The nanobody covers a patch of a DUF559 domain-containing protein from a Planctomycetota bacterium, made up of a β-strand, the helices around it and nearby loops. Nothing here was tested at the bench: all structures and effects on binding are a model's predictions.

Target sequence: MASGSPSRRDGEPVYSVEYRRKLRAAQTKAEGLVWAMVRNRRLGGFKFRRQFAIEKMIVDFVCLDQFLIVELDGGYHDMTIEKDIERDRILNEKGFRVFRVPNEQVLQDADAVARGILKMLNTTPSP

Starting nanobody: QVQLQESGGGLVQAGGSLTLSCAVSGLTFSGLNMGWFRQAPGKEREFVAAIIAVDDSTYYTDSVKGRFTISRDNAKNTVFLQMNSLKPEDTAVYYCAATQTVYFTPKWTAELFNYWGQGTQVTVSS

Here is the predicted structure of the unmutated complex.
Amino acid sequence: MASGSPSRRDGEPVYSVEYRRKLRAAQTKAEGLVWAMVRNRRLGGFKFRRQFAIEKMIVDFVCLDQFLIVELDGGYHDMTIEKDIERDRILNEKGFRVFRVPNEQVLQDADAVARGILKMLNTTPSP
Amino acid sequence: QVQLQESGGGLVQAGGSLTLSCAVSGLTFSGLNMGWFRQAPGKEREFVAAIIAVDDSTYYTDSVKGRFTISRDNAKNTVFLQMNSLKPEDTAVYYCAATQTVYFTPKWTAELFNYWGQGTQVTVSS
Repeated sequence: MASGSPSRRDGEPVYSVEYRRKLRAAQTKAEGLVWAMVRNRRLGGFKFRRQFAIEKMIVDFVCLDQFLIVELDGGYHDMTIEKDIERDRILNEKGFRVFRVPNEQVLQDADAVARGILKMLNTTPSP
Repeated sequence: QVQLQESGGGLVQAGGSLTLSCAVSGLTFSGLNMGWFRQAPGKEREFVAAIIAVDDSTYYTDSVKGRFTISRDNAKNTVFLQMNSLKPEDTAVYYCAATQTVYFTPKWTAELFNYWGQGTQVTVSS
């Protein structure tokens, strides 16, 4: 966000504010859709928890019995790949598999996402 | 620390076949999602094929569908790319890649993969 950069009248870039607001709204909606599909054992009878603490990290959704973490990703341009790699490595060392879904994919086809999660749940992780 | 080592590249005539192998050293090969990428001179690295750890689902770029097959042997910690009906346009350095994360309907770009091999040259002569 450089050339033709928005002014920072209040120390906040105009484009950055609008962009962040859009990302937060999409993430909030996507989180709601995923919780609705997994809560109360609705997806395959598996128990999910949301906003669960593992190793100083808060994961979006987790099924502890199957060691499956579901993480909702923001837009491509906001990815912190190096942080995600280290985060996922730590979780993998503790036995968890990570399934990452872009918020947009949840919004476009929640049923396909649910089928993807269920497929992961029906595969027992190797010790 | 996952290490990836490709082999099987070489010179082949158009219409021929090659099998690429990628040996993986690391603790959890069966949990890794594996892919092949290729890079021709002066071009960006492009996706070729992927195989997903959870169910061995496979994905291919359109230009190789029906000609290339990705497979894996968990007992040997090895992923393969069987390349048939090779064309001069398939000439490239082929890279093995891996990630521990499963992405739903990914764009299959290099950014999705955490680990990379050093590459093996495939040259298809006319």

Residues are numbered sequentially along each chain, not by an antibody scheme. Each round alters the incumbent, the best design so far, and is judged against it.

Round 1 makes Y103N and T105E in the binder's CDR3. The starting design has no reliable pose, so neither old residue has assignable contacts. The modelled interface deteriorates and both changes are dropped. The variant cannot be placed either, leaving the cause unknown.

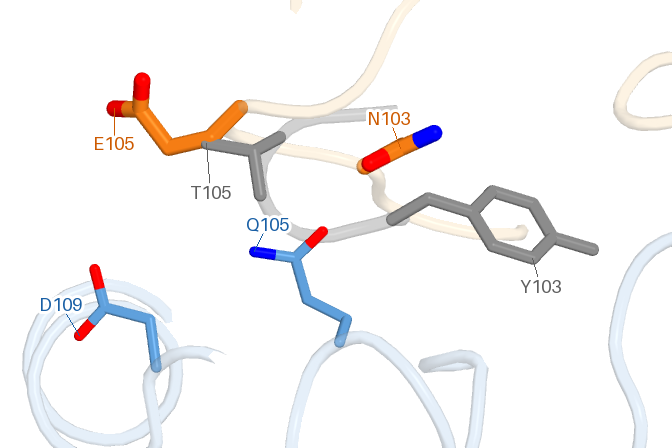
Y103N and T105E near target Gln105 and Asp109, with the old binder laid onto the new pose, old side chains gray, new ones orange and target residues blue. Throughout, dashed lines are the polar contacts of just the one model drawn; the text follows the consensus of the predictions, so the two can differ.

Round 2 tries F104I and E111D, also in CDR3 and also without known partners. The pair is computed to be unfavorable and is discarded. There is still no settled pose to explain why.

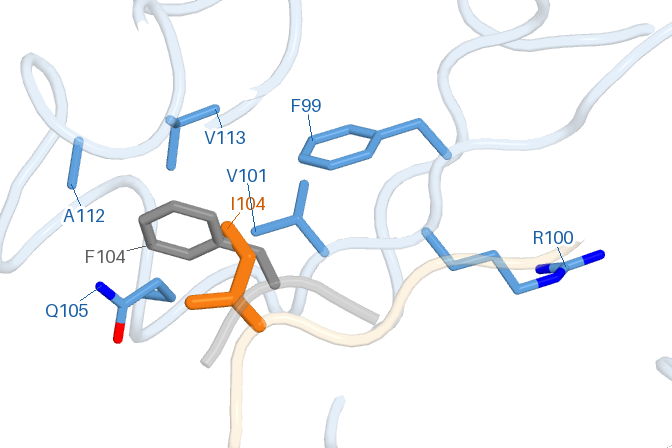
F104I among target Phe99, Val101, Ala112 and Val113.

Round 3 combines G31Q in CDR1 with E111R, again at residues with no defined contacts. The modelled interface improves, making this the incumbent. A pose emerges in which binder Gln31 rests on target Pro125, and binder Arg111 lies against target Glu82 in a salt bridge. Reversing the charge plausibly suits this acidic helix, though either change could contribute.

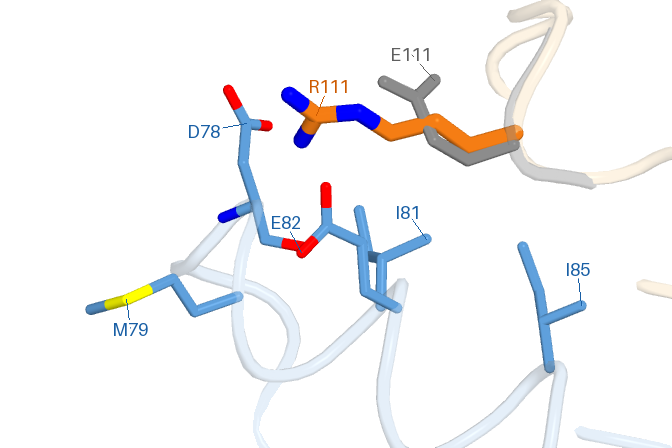
E111R with target Asp78, Ile81 and Glu82, the old binder laid onto the new pose.

Round 4 introduces V102P and F104I in CDR3. Binder Val102 makes backbone hydrogen bonds with target Val98 and Arg100 and touches target Phe99 and Met120. Binder Phe104 also pairs with the Arg100 backbone, its ring nestled among target Phe99, Val101, Gln105, Ala112 and Val113. The modelled interface deteriorates sharply, and the incumbent stays. No dependable pose remains. Proline lacks the amide hydrogen needed for strand pairing, and isoleucine may fill the pocket poorly.

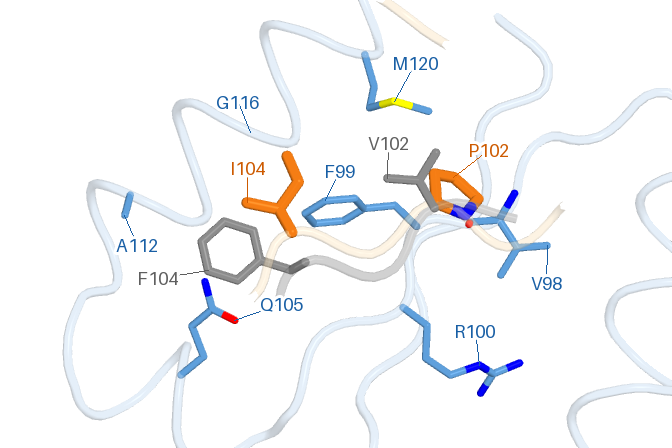
V102P and F104I beside target Val98, Phe99, Arg100 and Met120.

Round 5 makes V102N alone, replacing the same strand-paired valine. The change is computed to be strongly favorable and is kept. Binder Asn102 retains the valine's contacts and adds a hydrogen bond to the backbone of target Val98, although binder Thr101 stops touching that residue. The polar side chain probably reinforces the pairing.

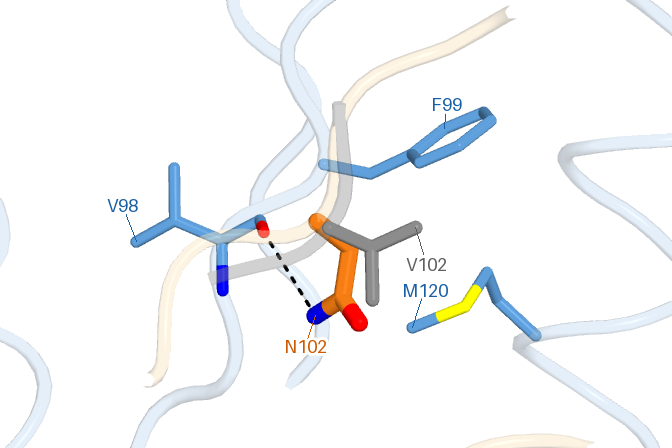
V102N with target Val98, Phe99 and Met120.

Round 6 tests D55G in CDR2, where binder Asp55 forms a salt bridge with target Lys119. The modelled interface deteriorates, so aspartate stays. Glycine makes no lasting contact, and the lost charge pair is the likely cost.

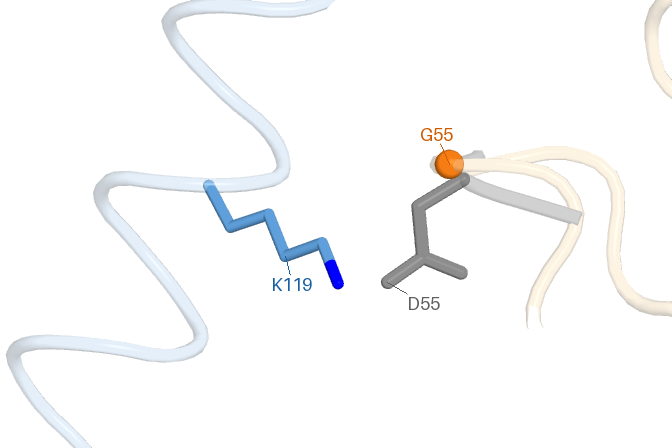
D55G opposite target Lys119.

Round 7 pairs Y103F with T105A. Binder Tyr103 leans on target Arg100, while binder Thr105 hydrogen-bonds to target Tyr76 through both backbone and side chain. The modelled interface improves greatly, and both changes carry forward. Binder Phe103 touches target Ile85 as well as Arg100, Ala105 has no steady partner, and binder Arg111 gains a hydrogen bond to the backbone of target Asp78. A less polar ring may suit the isoleucine, or the loop may settle better once released from Tyr76; the two effects cannot be separated.

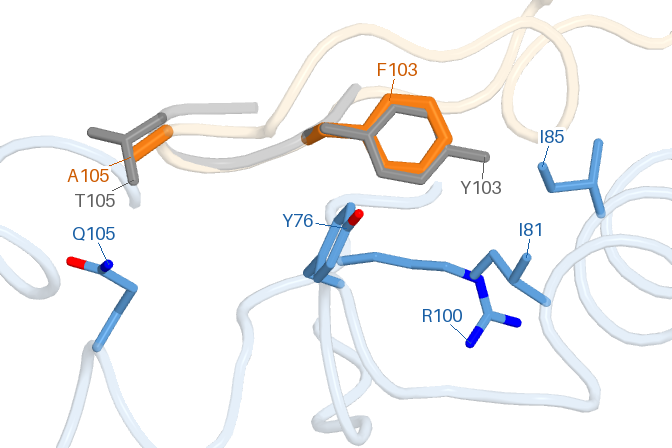
Y103F and T105A near target Tyr76, Ile85 and Arg100.

In round 8 the changes are Q100N and R111K, both in CDR3. Binder Gln100 touches target Asn92, and binder Arg111 engages target Asp78, Ile81 and Glu82. Together they are computed to be highly unfavorable, and neither is kept. The pose moves, with binder Asn100 only grazing target Asp88 and Arg100, and the lysine finding no stable contact. Both replacements preserve charge but are shorter, so reach may matter.

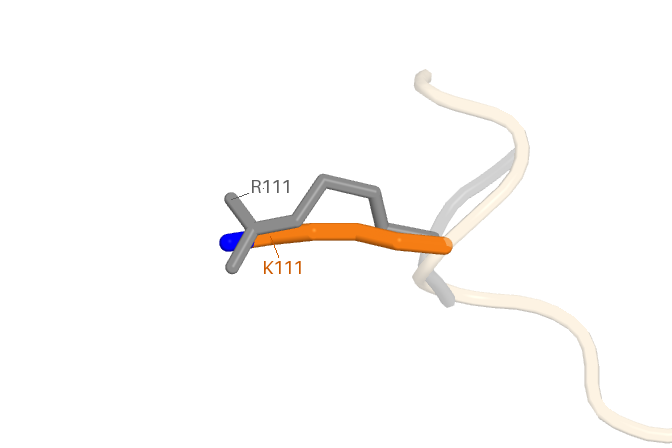
R111K, with the old binder laid onto the new pose and no target residue near enough to draw.

Round 9 applies N102V to the binder asparagine that bonds along target Val98 and Arg100. The reversion is computed to be unfavorable, so asparagine remains. Valine keeps the backbone pairing and packing but loses the side-chain bond to Val98, which supports that bond as asparagine's advantage.

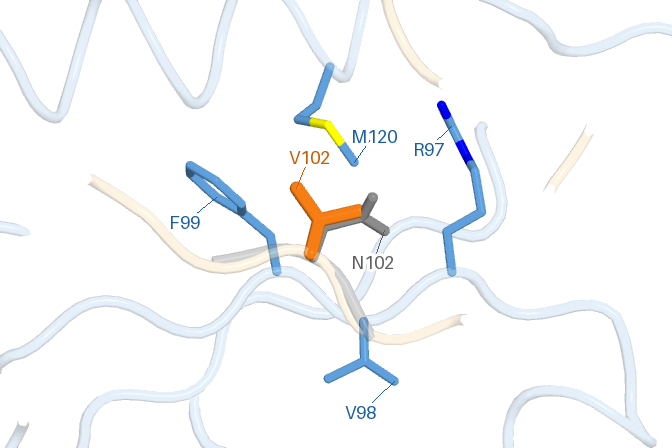
N102V beside target Val98, Phe99 and Met120.

Round 10 joins D55T, at the partner of target Lys119, with A105R, at an alanine lacking steady contacts. The modelled interface deteriorates severely and the pair is rejected. The binder can no longer be placed reliably. Losing the salt bridge probably contributes, while the arginine's role is unclear.

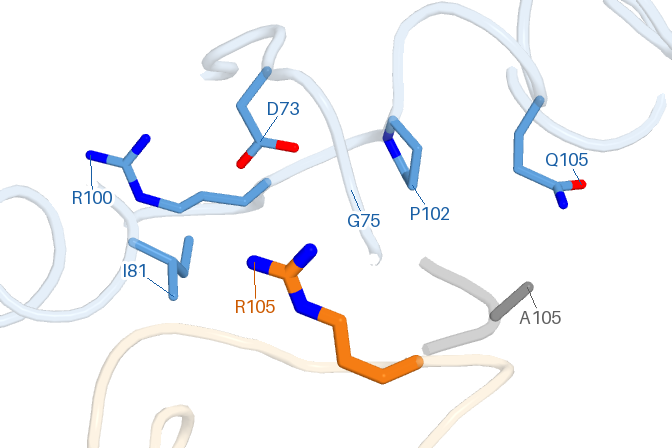
A105R near target Asp73, Arg100 and Gln105, with the variant laid onto the earlier pose.

Round 11 brings S30G in CDR1 and Y115L in CDR3. Binder Ser30 hydrogen-bonds to the backbone of target Ser126, and binder Tyr115 just brushes target Arg89. The result is computed to be very unfavorable, leaving the incumbent in place. The pose becomes uncertain, which these modest contacts do not readily explain.

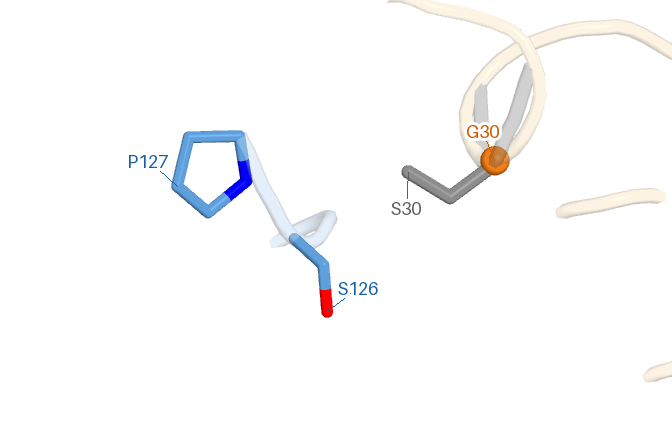
S30G near target Ser126 and Pro127, with the variant laid onto the earlier pose.

Round 12 makes only R111N, at the arginine that meets target Asp78, Ile81 and Glu82. The modelled interface deteriorates markedly, and arginine is retained. The binder shifts, and its Asn111 merely skims target Tyr76. A short, neutral side chain apparently cannot anchor the loop to the acidic helix.

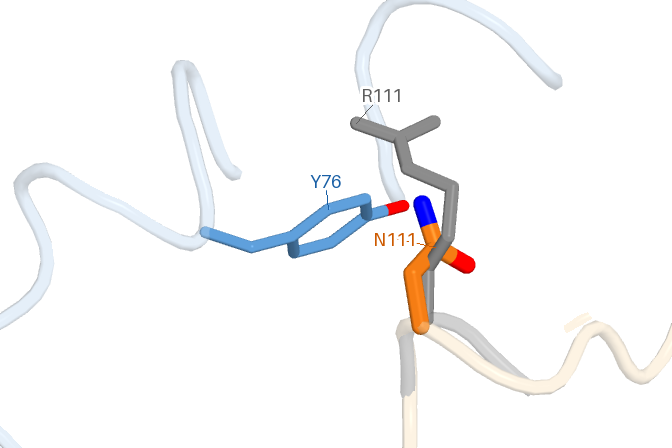
R111N near target Tyr76, with the old binder laid onto the new pose.

Round 13 couples N102Q with A105R. Binder Asn102 bonds to the target strand, whereas Ala105 has no regular partner. The combination is computed to be unfavorable and is set aside. Binder Arg105 touches and hydrogen-bonds to target Gln105 and forms a salt bridge with target Asp109, but binder Gln102 loses the side-chain bond to target Val98. The longer amide may be misplaced, at a cost the new contacts do not repay.

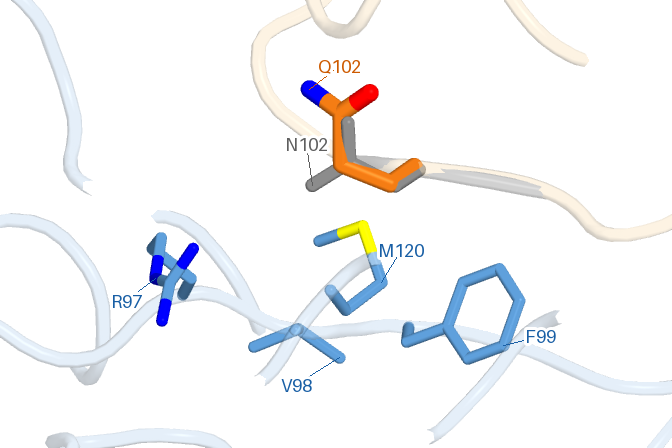
N102Q with target Val98, Phe99 and Met120.

Round 14 makes S30G and F104G, at the serine bonded to target Ser126 and the ring seated by target Phe99 and Val113. The modelled interface deteriorates, and both are dropped. Binder Gly30 has no persistent contact, and Gly104 keeps only the backbone bond to target Arg100. The emptied pocket is a plausible cost. Since a pose survives S30G here, Y115L probably contributed in round 11.

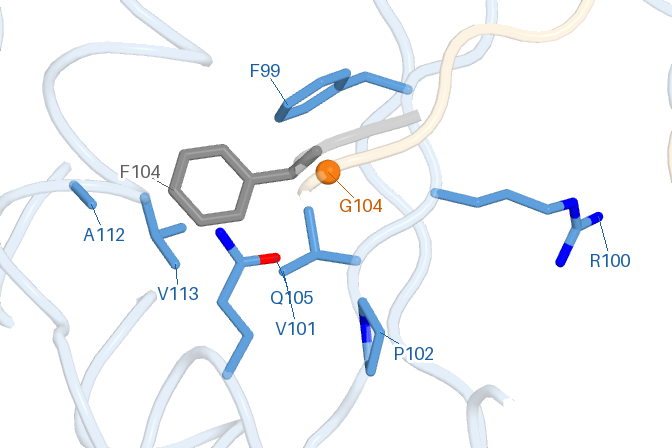
F104G among target Phe99, Val101, Gln105, Ala112 and Val113.

Round 15 tries N102Y and F103I, replacing the strand-bonded asparagine and the ring that lies on target Ile85 and Arg100. Computed to be strongly unfavorable, the pair is not adopted. Binder Tyr102 keeps the backbone pairing and its contact with target Phe99, but loses target Met120 and the extra bond to Val98. Binder Ile103 scarcely reaches target Ile81 and Arg100. Either side chain may be the wrong shape for its site.

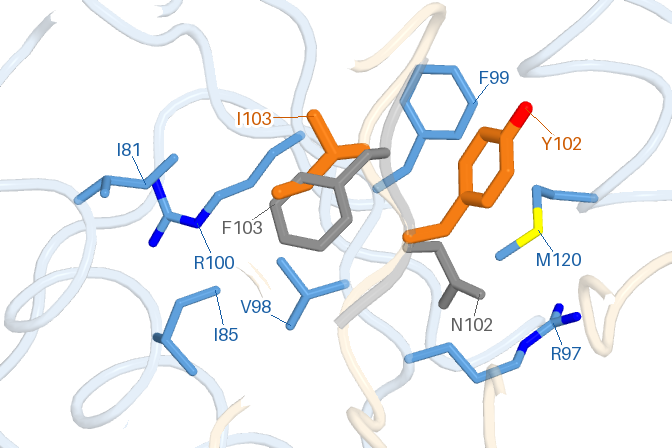
N102Y and F103I near target Ile85, Val98, Phe99 and Arg100.

Round 16 tests D55M, replacing the aspartate paired with target Lys119. The modelled interface deteriorates and the incumbent stands. Binder Met55 lies against target Lys119 and Met120, while binder Ala105 and Leu112 newly touch target Gln105 and Ile81, respectively. The added packing seems not to make up for the salt bridge.

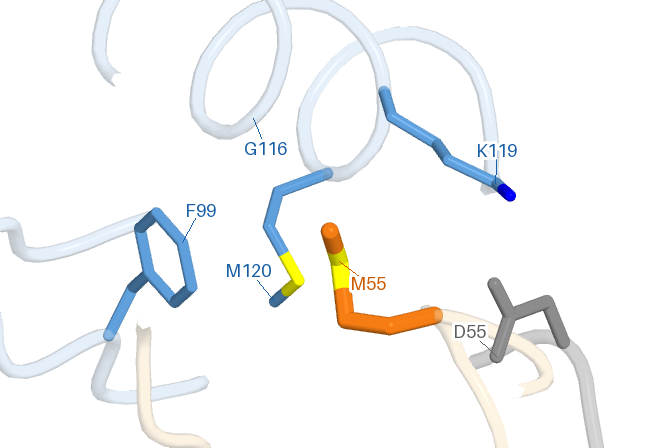
D55M with target Phe99, Lys119 and Met120.

The best design overall is the one from round 7, carrying G31Q, V102N, Y103F, T105A and E111R. Its modelled interface is confidently placed and greatly improved over the start.

Final nanobody: QVQLQESGGGLVQAGGSLTLSCAVSGLTFSQLNMGWFRQAPGKEREFVAAIIAVDDSTYYTDSVKGRFTISRDNAKNTVFLQMNSLKPEDTAVYYCAATQTNFFAPKWTARLFNYWGQGTQVTVSS

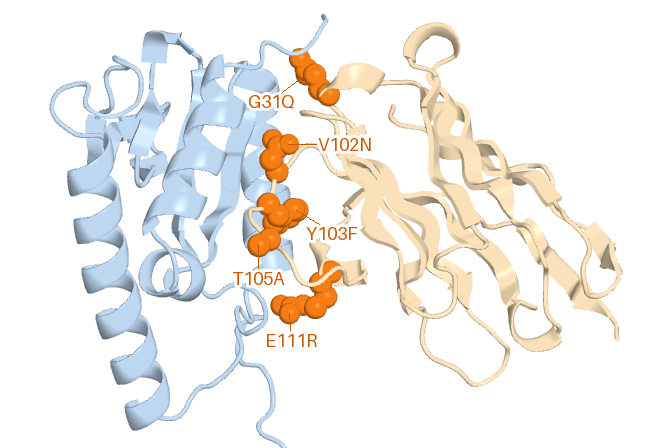
The final complex, with the target pale blue, the binder pale orange and side chains that differ from the start as orange spheres.

Against this target, the predictions favor a CDR3 whose backbone pairs with target Val98 and Arg100. Binder position 102 does best with asparagine, whose short amide adds a bond to that strand. Phenylalanine is preferred at binder 103, over target Ile85 and Arg100, and at binder 104, in the largely hydrophobic pocket by target Phe99 and Val113, although neither position was varied alone. Two charge pairs flank this core, each supported by single changes: binder Arg111 with target Glu82, and binder Asp55 with target Lys119. At the rim, binder Ser30 and Gln31 meet the target's C-terminal tail.

The predictions disfavor neutralizing either charge, even in exchange for more packing at binder position 55. On the weaker evidence of paired changes, they also argue against proline or longer side chains at binder 102, loss of the rings at 103, 104 or 115, and treating lysine as a stand-in for Arg111.